Q: The target is a bacterial restriction endonuclease, or possibly one domain of it, with this sequence: MPSEINQFGWVILDVPEGAERLAIQIRQERDKMYGNIYAERETDERWVGDLGEIVFKSFLKDRKVPKTQFEWIQEDAAGRADFIMMDSSKLDVKTVKRKVPVRSDYTAQITAQHIEEDVEHYFFMSYQNNEKKMTLIGGISKAEFKKHAIYYGEGAQVHNNYTIRAGHEIYNINVTKLIPPDRWLEQFTK
The starting design is a 65-residue minibinder: MLTEKELKKQKENFELIADYLQKKGYSKKFKSEAAFKAFLRRFLKKLGFSSSDASVDELFDIVMQ

Predicted structure:
């Protein structure tokens, strides 16, 4: 994928149509397998997570990481991680859709329901669907994320007119606390 | 016939598709090369890509490398 790196070390990729079409197809097949045929509106945007995994795999390939040094995980068994990295640590890739480019005053979030999942690292991405651009923002260990993230529990007011409902609790971190993609990747190389 | 630019885009898209198919182990789900290529043709068609014999052969070669 063609790429550029901005002043924050974020990697900005042009997403080819094949990646988007594949992500949509993957989500459709998962919905058929798990009986999600009745939840029509959930299929509109859930494929963005599948796209994020495809793009992350392509990023590793573009950085010449050998296929033998990591694993892109099938979810069938016990794994809830998206990847196993070169040092055997488990990684989740978190992708959100945005209408505008991500900015340095934006946050990345992990829902409280997911903070206890068996992973050691998060990697965050932002997809501009109208521009077909993915911004790879960077990664962070779960331990470091918990150290810096702000928790918003039930009833907490995040912004004007945005109050956390029960079951929607979140951890937020400013995107500048993430380690930019190439520096983040270096921690896994020998 | 595809132009040189279109062939480059096809290869880029096919490498992404092949990565997914390799991850899912699809090459091991079929009893013969012909059965697998028949699946690849249907899959390409569903995704809206060229499903010509040349395109199917290209995707097959990438998946099997």
């Amino acid at each position: 994928m063609p790429s550029e790196i901005n002043q924050f070390g974020w990697v900005i990729l042009d997403v080819p149509e094949g990646a988007e079409r594949l992500a949509i197809q993957i989500r459709q097949e998962r919905d058929k397998m798990y009986g999600n045929i009745y939840a029509e509106r959930e299929t509109d945007e859930r494929w963005v997570g599948d796209l994020g995994e495809i793009v992350f795999k392509s990023f590793l390939k573009d950085r010449k990481v050998p296929k033998t040094q990591f694993e892109w995980i099938q979810e069938d068994a016990a794994g809830r991680a998206d990847f196993i990295m070169m040092d055997s640590s488990k990684l989740d890739v978190k992708t959100v859709k945005r209408k505008v480019p991500v900015r340095s005053d934006y946050t990345a979030q992990i829902t409280a329901q997911h903070i206890e999942e068996d992973v050691e690292h998060y990697f965050f991405m932002s997809y501009q669907n109208n521009e077909k651009k993915m911004t790879l923002i960077g990664g962070i260990s779960k331990a470091e994320f918990k150290k810096h993230a702000i928790y918003y529990g039930e009833g907490a007011q995040v912004h004007n007119n945005y109050t956390i409902r029960a079951g929607h609790e979140i951890y937020n971190i400013n995107v500048t606390k993430l380690i930019p993609p190439d520096r983040w990747l270096e921690q896994f190389t020998k | 016939m595809l132009t040189e630019k279109e062939l480059k885009k096809q290869k880029e898209n096919f490498e992404l598709i092949a990565d997914y198919l390799q991850k899912k182990g699809y090459s091991k789900k079929f009893k013969s090369e012909a059965a697998f290529k028949a699946f690849l043709r249907r899959f390409l068609k569903k995704l809206g890509f060229s499903s010509s014999d040349a395109s199917v052969d290209e995707l097959f070669d990438i998946v099997m490398q």
Where do they meet?

A: The binder's first two helices and a loop lie against the target's helical stretches at Glu17 to Arg30 and Glu53 to Lys61. Target loops around Met1, Pro16 and Trp72 border the site. Every structure and binding outcome here is a prediction, and nothing is measured.

Q: The first trial combines Lys24→Leu and Gly48→Glu in the binder. Lys24, on helix 1, rests against target Gln74, and the loop's Gly48 hydrogen-bonds through its backbone to target Arg21. What happens?

A: The pair comes out behind in the prediction. The model cannot place this binder reliably, and either edit could be responsible. The starting design remains the reference, the best so far, on which each trial builds.

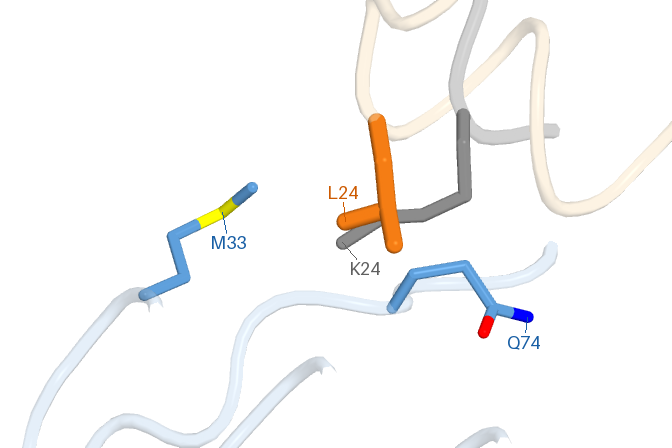
Lys24→Leu near target Met33 and Gln74, with the old side chain gray, the new one orange and target residues blue. Here and below, any dashes link polar atoms that lie close in one sampled model; some don't hold up in repeat predictions, and the text doesn't count them.

Q: And Lys24→Leu alone, at that same Gln74 contact?

A: It is also expected to hurt, and is dropped. The placement is again uncertain, so the leucine suffices to cause trouble. A branched, greasy side chain may suit this polar spot poorly.

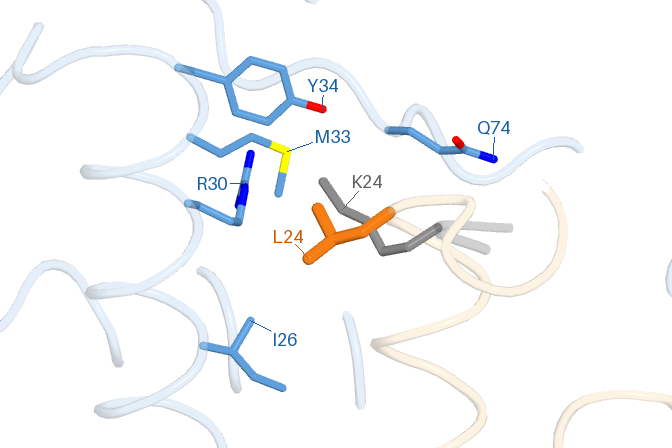
Lys24→Leu with target Ile26, Arg30, Met33, Tyr34 and Gln74.

Q: Binder Asn13, on helix 1, sits against target Gly18 and hydrogen-bonds to its backbone. What does Asn13→His do?

A: It is predicted to diminish binding, so the reference stands. No dependable pose emerges. The helix passes close to the target's backbone here, perhaps too close for a ring.

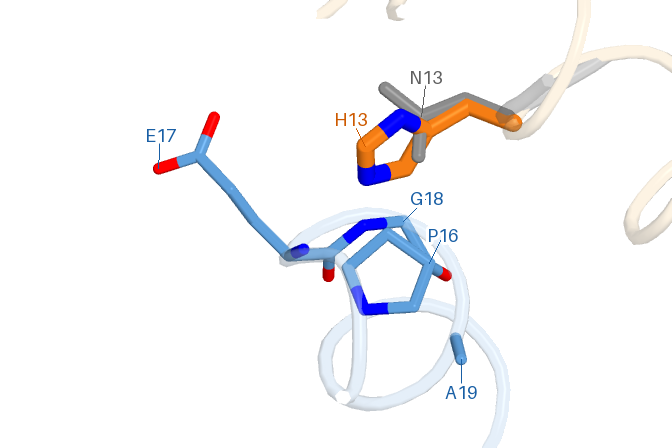
Asn13→His overlaid on target Pro16, Glu17, Gly18 and Ala19.

Q: On binder helix 2, Lys46 leans on target Gln25. How does Lys46→Arg fare?

A: The prediction is essentially unchanged, and lysine stays. Arginine makes the same contact, probably because both offer a long, flexible, positive side chain.

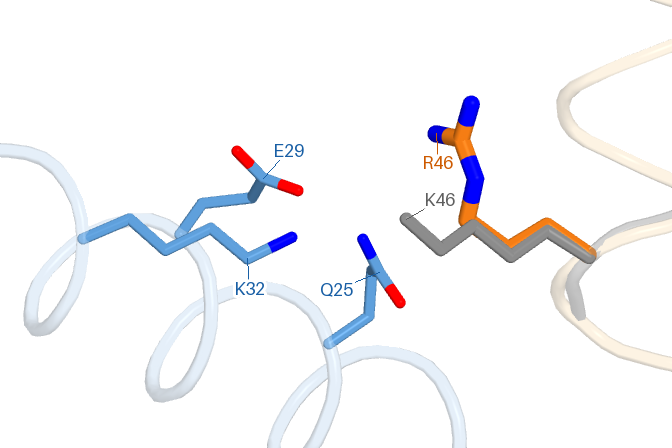
Lys46→Arg beside target Gln25, Glu29 and Lys32.

Q: What about Asn13→Ser, at the binder's hydrogen bond to target Gly18?

A: This is predicted to boost binding and becomes the reference. Serine only grazes target Pro16 and Gly18, but binder Leu16 now reaches target Ile54, and binder Lys23 forms salt bridges with target Glu53 and Asp76. A few other contacts fade. A smaller residue may let the helix settle better, which also fits the histidine result.

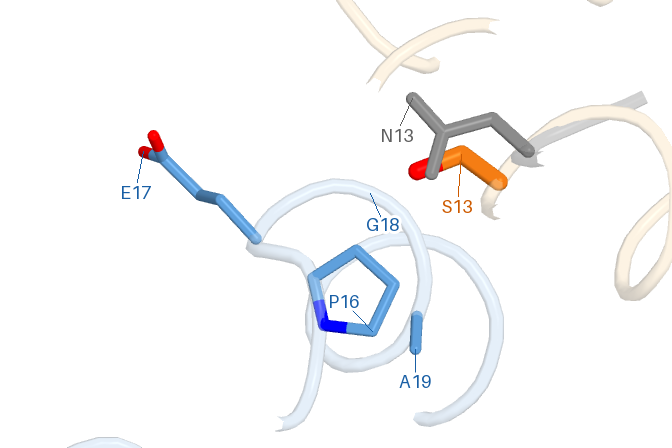
Asn13→Ser beside target Pro16, Glu17, Gly18 and Ala19.

Q: Binder Asp19, on helix 1, forms salt bridges with target Lys57 and Lys61. What comes of Asp19→Glu?

A: The design is far less likely to bind, by the model, and is set aside. It has no trustworthy pose. The charge is the same, so the extra carbon probably puts the carboxylate in the wrong place between the lysines.

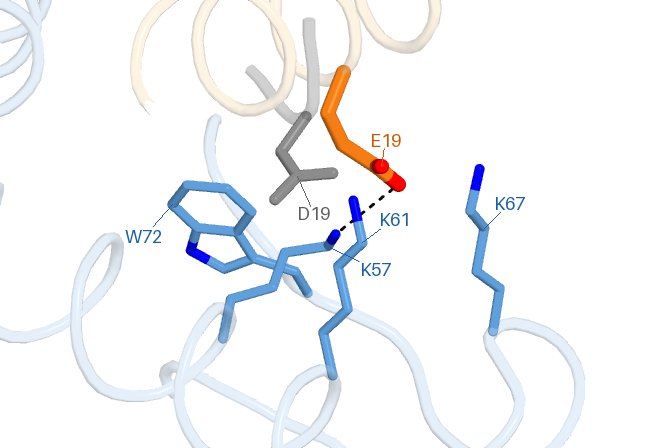
Asp19→Glu with target Lys57, Lys61, Lys67 and Trp72.

Q: Ile17→Val comes with Tyr20→Arg, both on binder helix 1. Ile17 brushes target Leu22, while Tyr20 lies across Leu22 and Ile26. What is the result?

A: Together they come out far behind in the prediction, and neither is kept. The model finds no convincing arrangement. Replacing a ring with a charge on a hydrophobic patch is a plausible cause, though the edits are not separated.

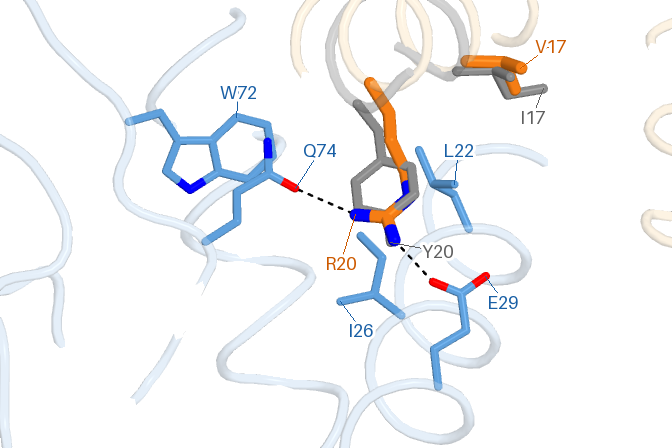
Tyr20→Arg and Ile17→Val with target Leu22, Ile26, Glu29, Trp72 and Gln74.

Q: In the reference, binder Lys24 hydrogen-bonds to target Gln74 and pairs with Asp76, and binder Gly48 just skims target Arg21. What about Lys24→Met with Gly48→Arg?

A: The predicted outcome is about level, so the reference holds. Methionine still touches Gln74 but gives up the polar bonds, and binder Lys23 also loses target Asp76. The new arginine sits near the like charge of Arg21. The tie could hide opposing effects.

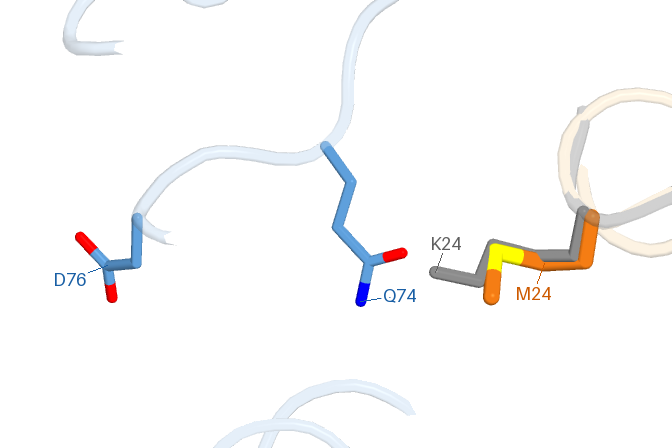
Lys24→Met beside target Gln74 and Asp76.

Q: What does Gly48→Arg do by itself, next to target Arg21?

A: It is expected to hurt and is discarded. It makes a backbone hydrogen bond to Arg21 but brings two positive charges together, and binder Lys23 loses its bridge to target Glu53. Repulsion may be the cost, or the loop may need glycine's flexibility. Met24 seems to offset this in the previous trial, though the contacts do not show how.

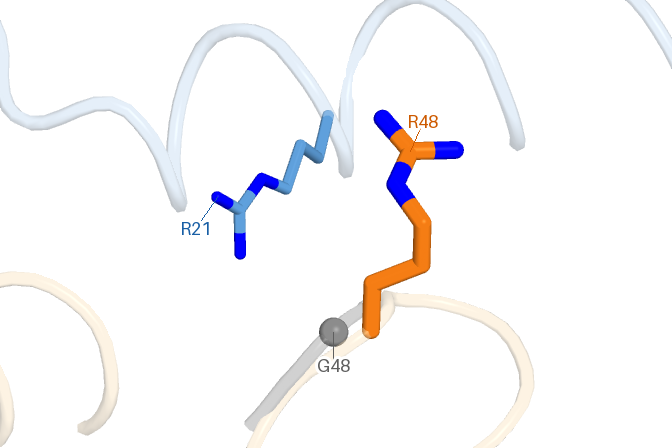
Gly48→Arg beside target Arg21.

Q: Binder Glu12, on helix 1, makes only glancing contact with target Pro2 and Pro16. How about Glu12→Arg?

A: The model rates it less likely to bind, so glutamate stays. Arginine lies against target Pro2 and hydrogen-bonds to the backbone of Asp14. These added contacts leave the setback unexplained.

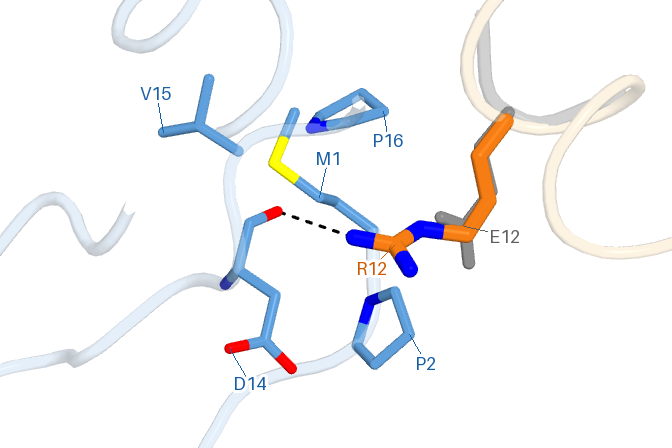
Glu12→Arg with target Met1, Pro2, Asp14, Val15 and Pro16.

Q: Binder Lys23, on helix 1, bridges to target Glu53 and Asp76, touches Trp72 and Gln74, and hydrogen-bonds to the backbone of Ile73. What follows from Lys23→Phe?

A: Predicted binding hardly moves, and the edit is not adopted. The ring nestles among target Lys57, Lys67, Phe70 and Trp72. That nonpolar contact apparently makes up for the lost polar bonds.

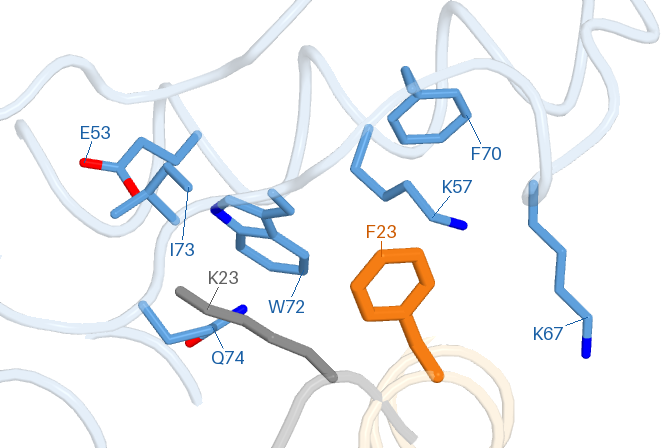
Lys23→Phe with target Glu53, Lys57, Lys67, Phe70, Trp72, Ile73 and Gln74.

Q: Binder Leu16, on helix 1, contacts target Met1, Pro16 and Ile54, and binder Asp19 holds target Lys57 and Lys61. What do Leu16→Val and Asp19→Asn do together?

A: They are predicted to diminish binding sharply, and the reference is unchanged. Valine reaches only target Ala19, while asparagine has a hydrogen bond to Lys57 in place of the salt bridges. Lost hydrophobic contact and lost charge could both matter, in unknown shares.

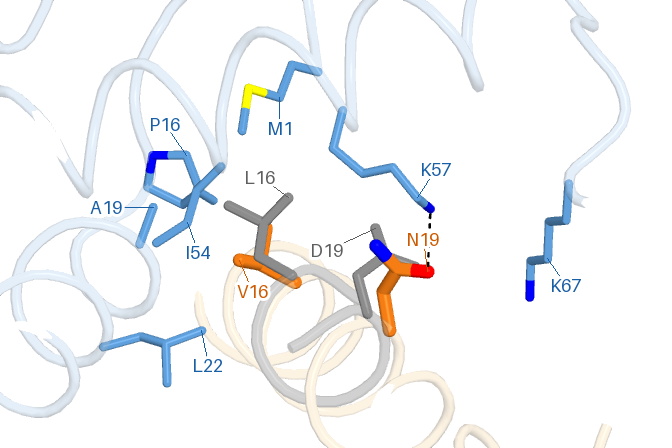
Leu16→Val and Asp19→Asn with target Met1, Pro16, Ala19, Leu22, Ile54, Lys57 and Lys67.

Q: On binder helix 2, Phe43 rests on target Leu22 and Gln25. What happens with Phe43→Ile?

A: It is expected to hurt badly and is left out. Isoleucine meets target Glu29 instead, and the binder shifts: its Leu16 leaves target Met1 and Ile54, and its Asp19 loses target Lys61. The broad ring may help hold the whole binder in register.

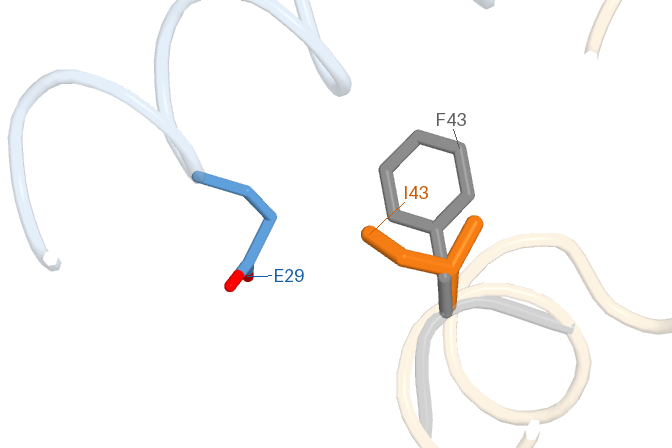
Phe43→Ile near target Glu29, with the two binders superimposed.

Q: Lys9→Glu is paired with Phe43→Tyr. Binder Lys9, on helix 1, has no consistent partner, and Phe43 has those contacts with target Leu22 and Gln25. How does the pair do?

A: It comes out ahead in the prediction and becomes the reference. Tyrosine keeps a ring against Gln25 and adds a hydrogen bond to target Glu29, while the new glutamate lightly touches target Pro16 and Glu17. Binder Ser13 also gains a hydrogen bond to the backbone of target Gly18. The tyrosine's hydroxyl is an appealing explanation, but neither edit is tried alone.

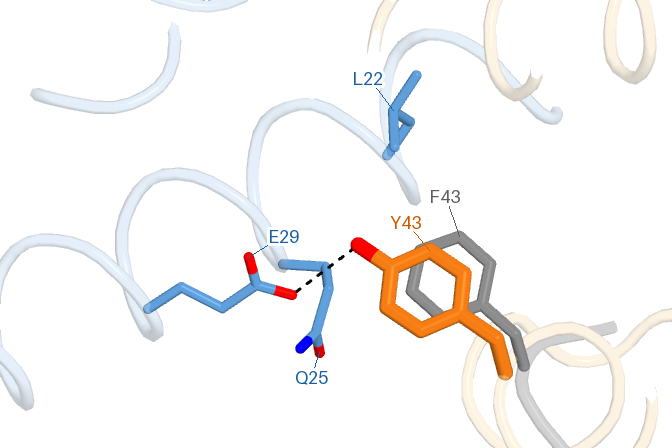
Phe43→Tyr with target Leu22, Gln25 and Glu29.

Q: Binder Leu16 now sits against target Pro16, Ala19 and Ile54. What about Leu16→Tyr?

A: The design is more likely to bind, by the model, and the edit is kept. Tyrosine retains those partners and extends to target Met1, Val55 and Ser58, while binder Glu15 gains a salt bridge with target Lys61. The larger ring probably fills a mostly hydrophobic pocket that leucine only partly occupies.

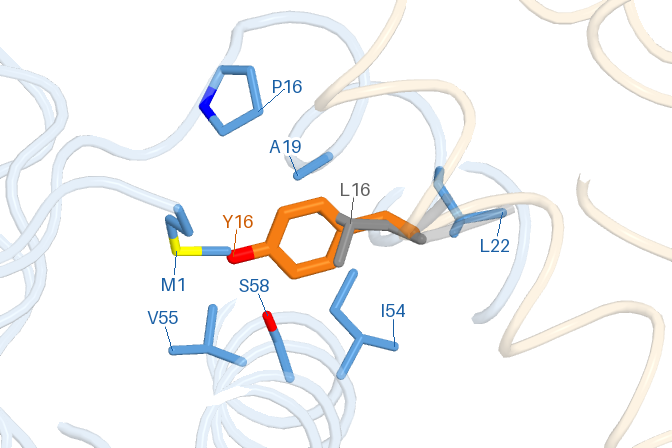
Leu16→Tyr with target Met1, Pro16, Ala19, Leu22, Ile54, Val55 and Ser58.

Q: Which design is best overall?

A: That one, carrying Lys9→Glu, Asn13→Ser, Leu16→Tyr and Phe43→Tyr. It comes out far ahead of the start in the prediction, with a confidently modelled interface. Its sequence is: MLTEKELKEQKESFEYIADYLQKKGYSKKFKSEAAFKAFLRRYLKKLGFSSSDASVDELFDIVMQ

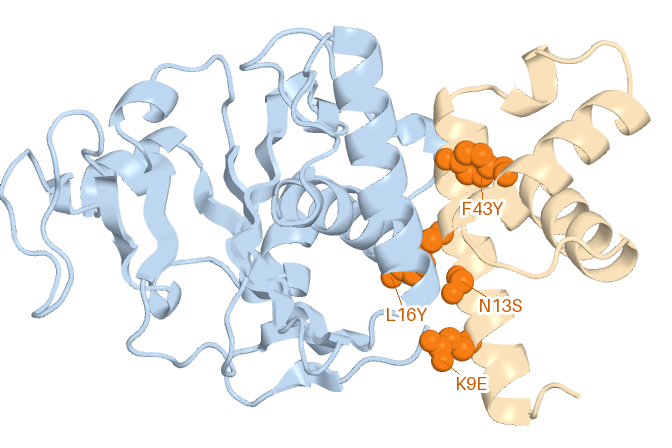
The final complex, with the target pale blue, the binder pale orange and the side chains that differ from the start as orange spheres.

Q: What does this target want from a binder?

A: The predictions favor a helix 1 with a large aromatic at position 16, filling the pocket by target Pro16, Ile54 and Val55, and a small serine at 13 against target Gly18. They favor aspartate at 19, for its charge and short reach to target Lys57 and Lys61. Binder Tyr20 covers target Leu22 and Ile26 and appears worth keeping, though it is only changed alongside another edit. On helix 2, they favor an aromatic at 43, with tyrosine able to bond to target Glu29, in a design that also carries Glu9.

There is latitude at binder position 23, which accepts lysine or phenylalanine, and at 46, which accepts lysine or arginine. As single edits, the predictions disfavor arginine at 12 or 48, histidine at 13, glutamate at 19, leucine at 24 and isoleucine at 43. They also disfavor valine at 16 with asparagine at 19, and valine at 17 with arginine at 20.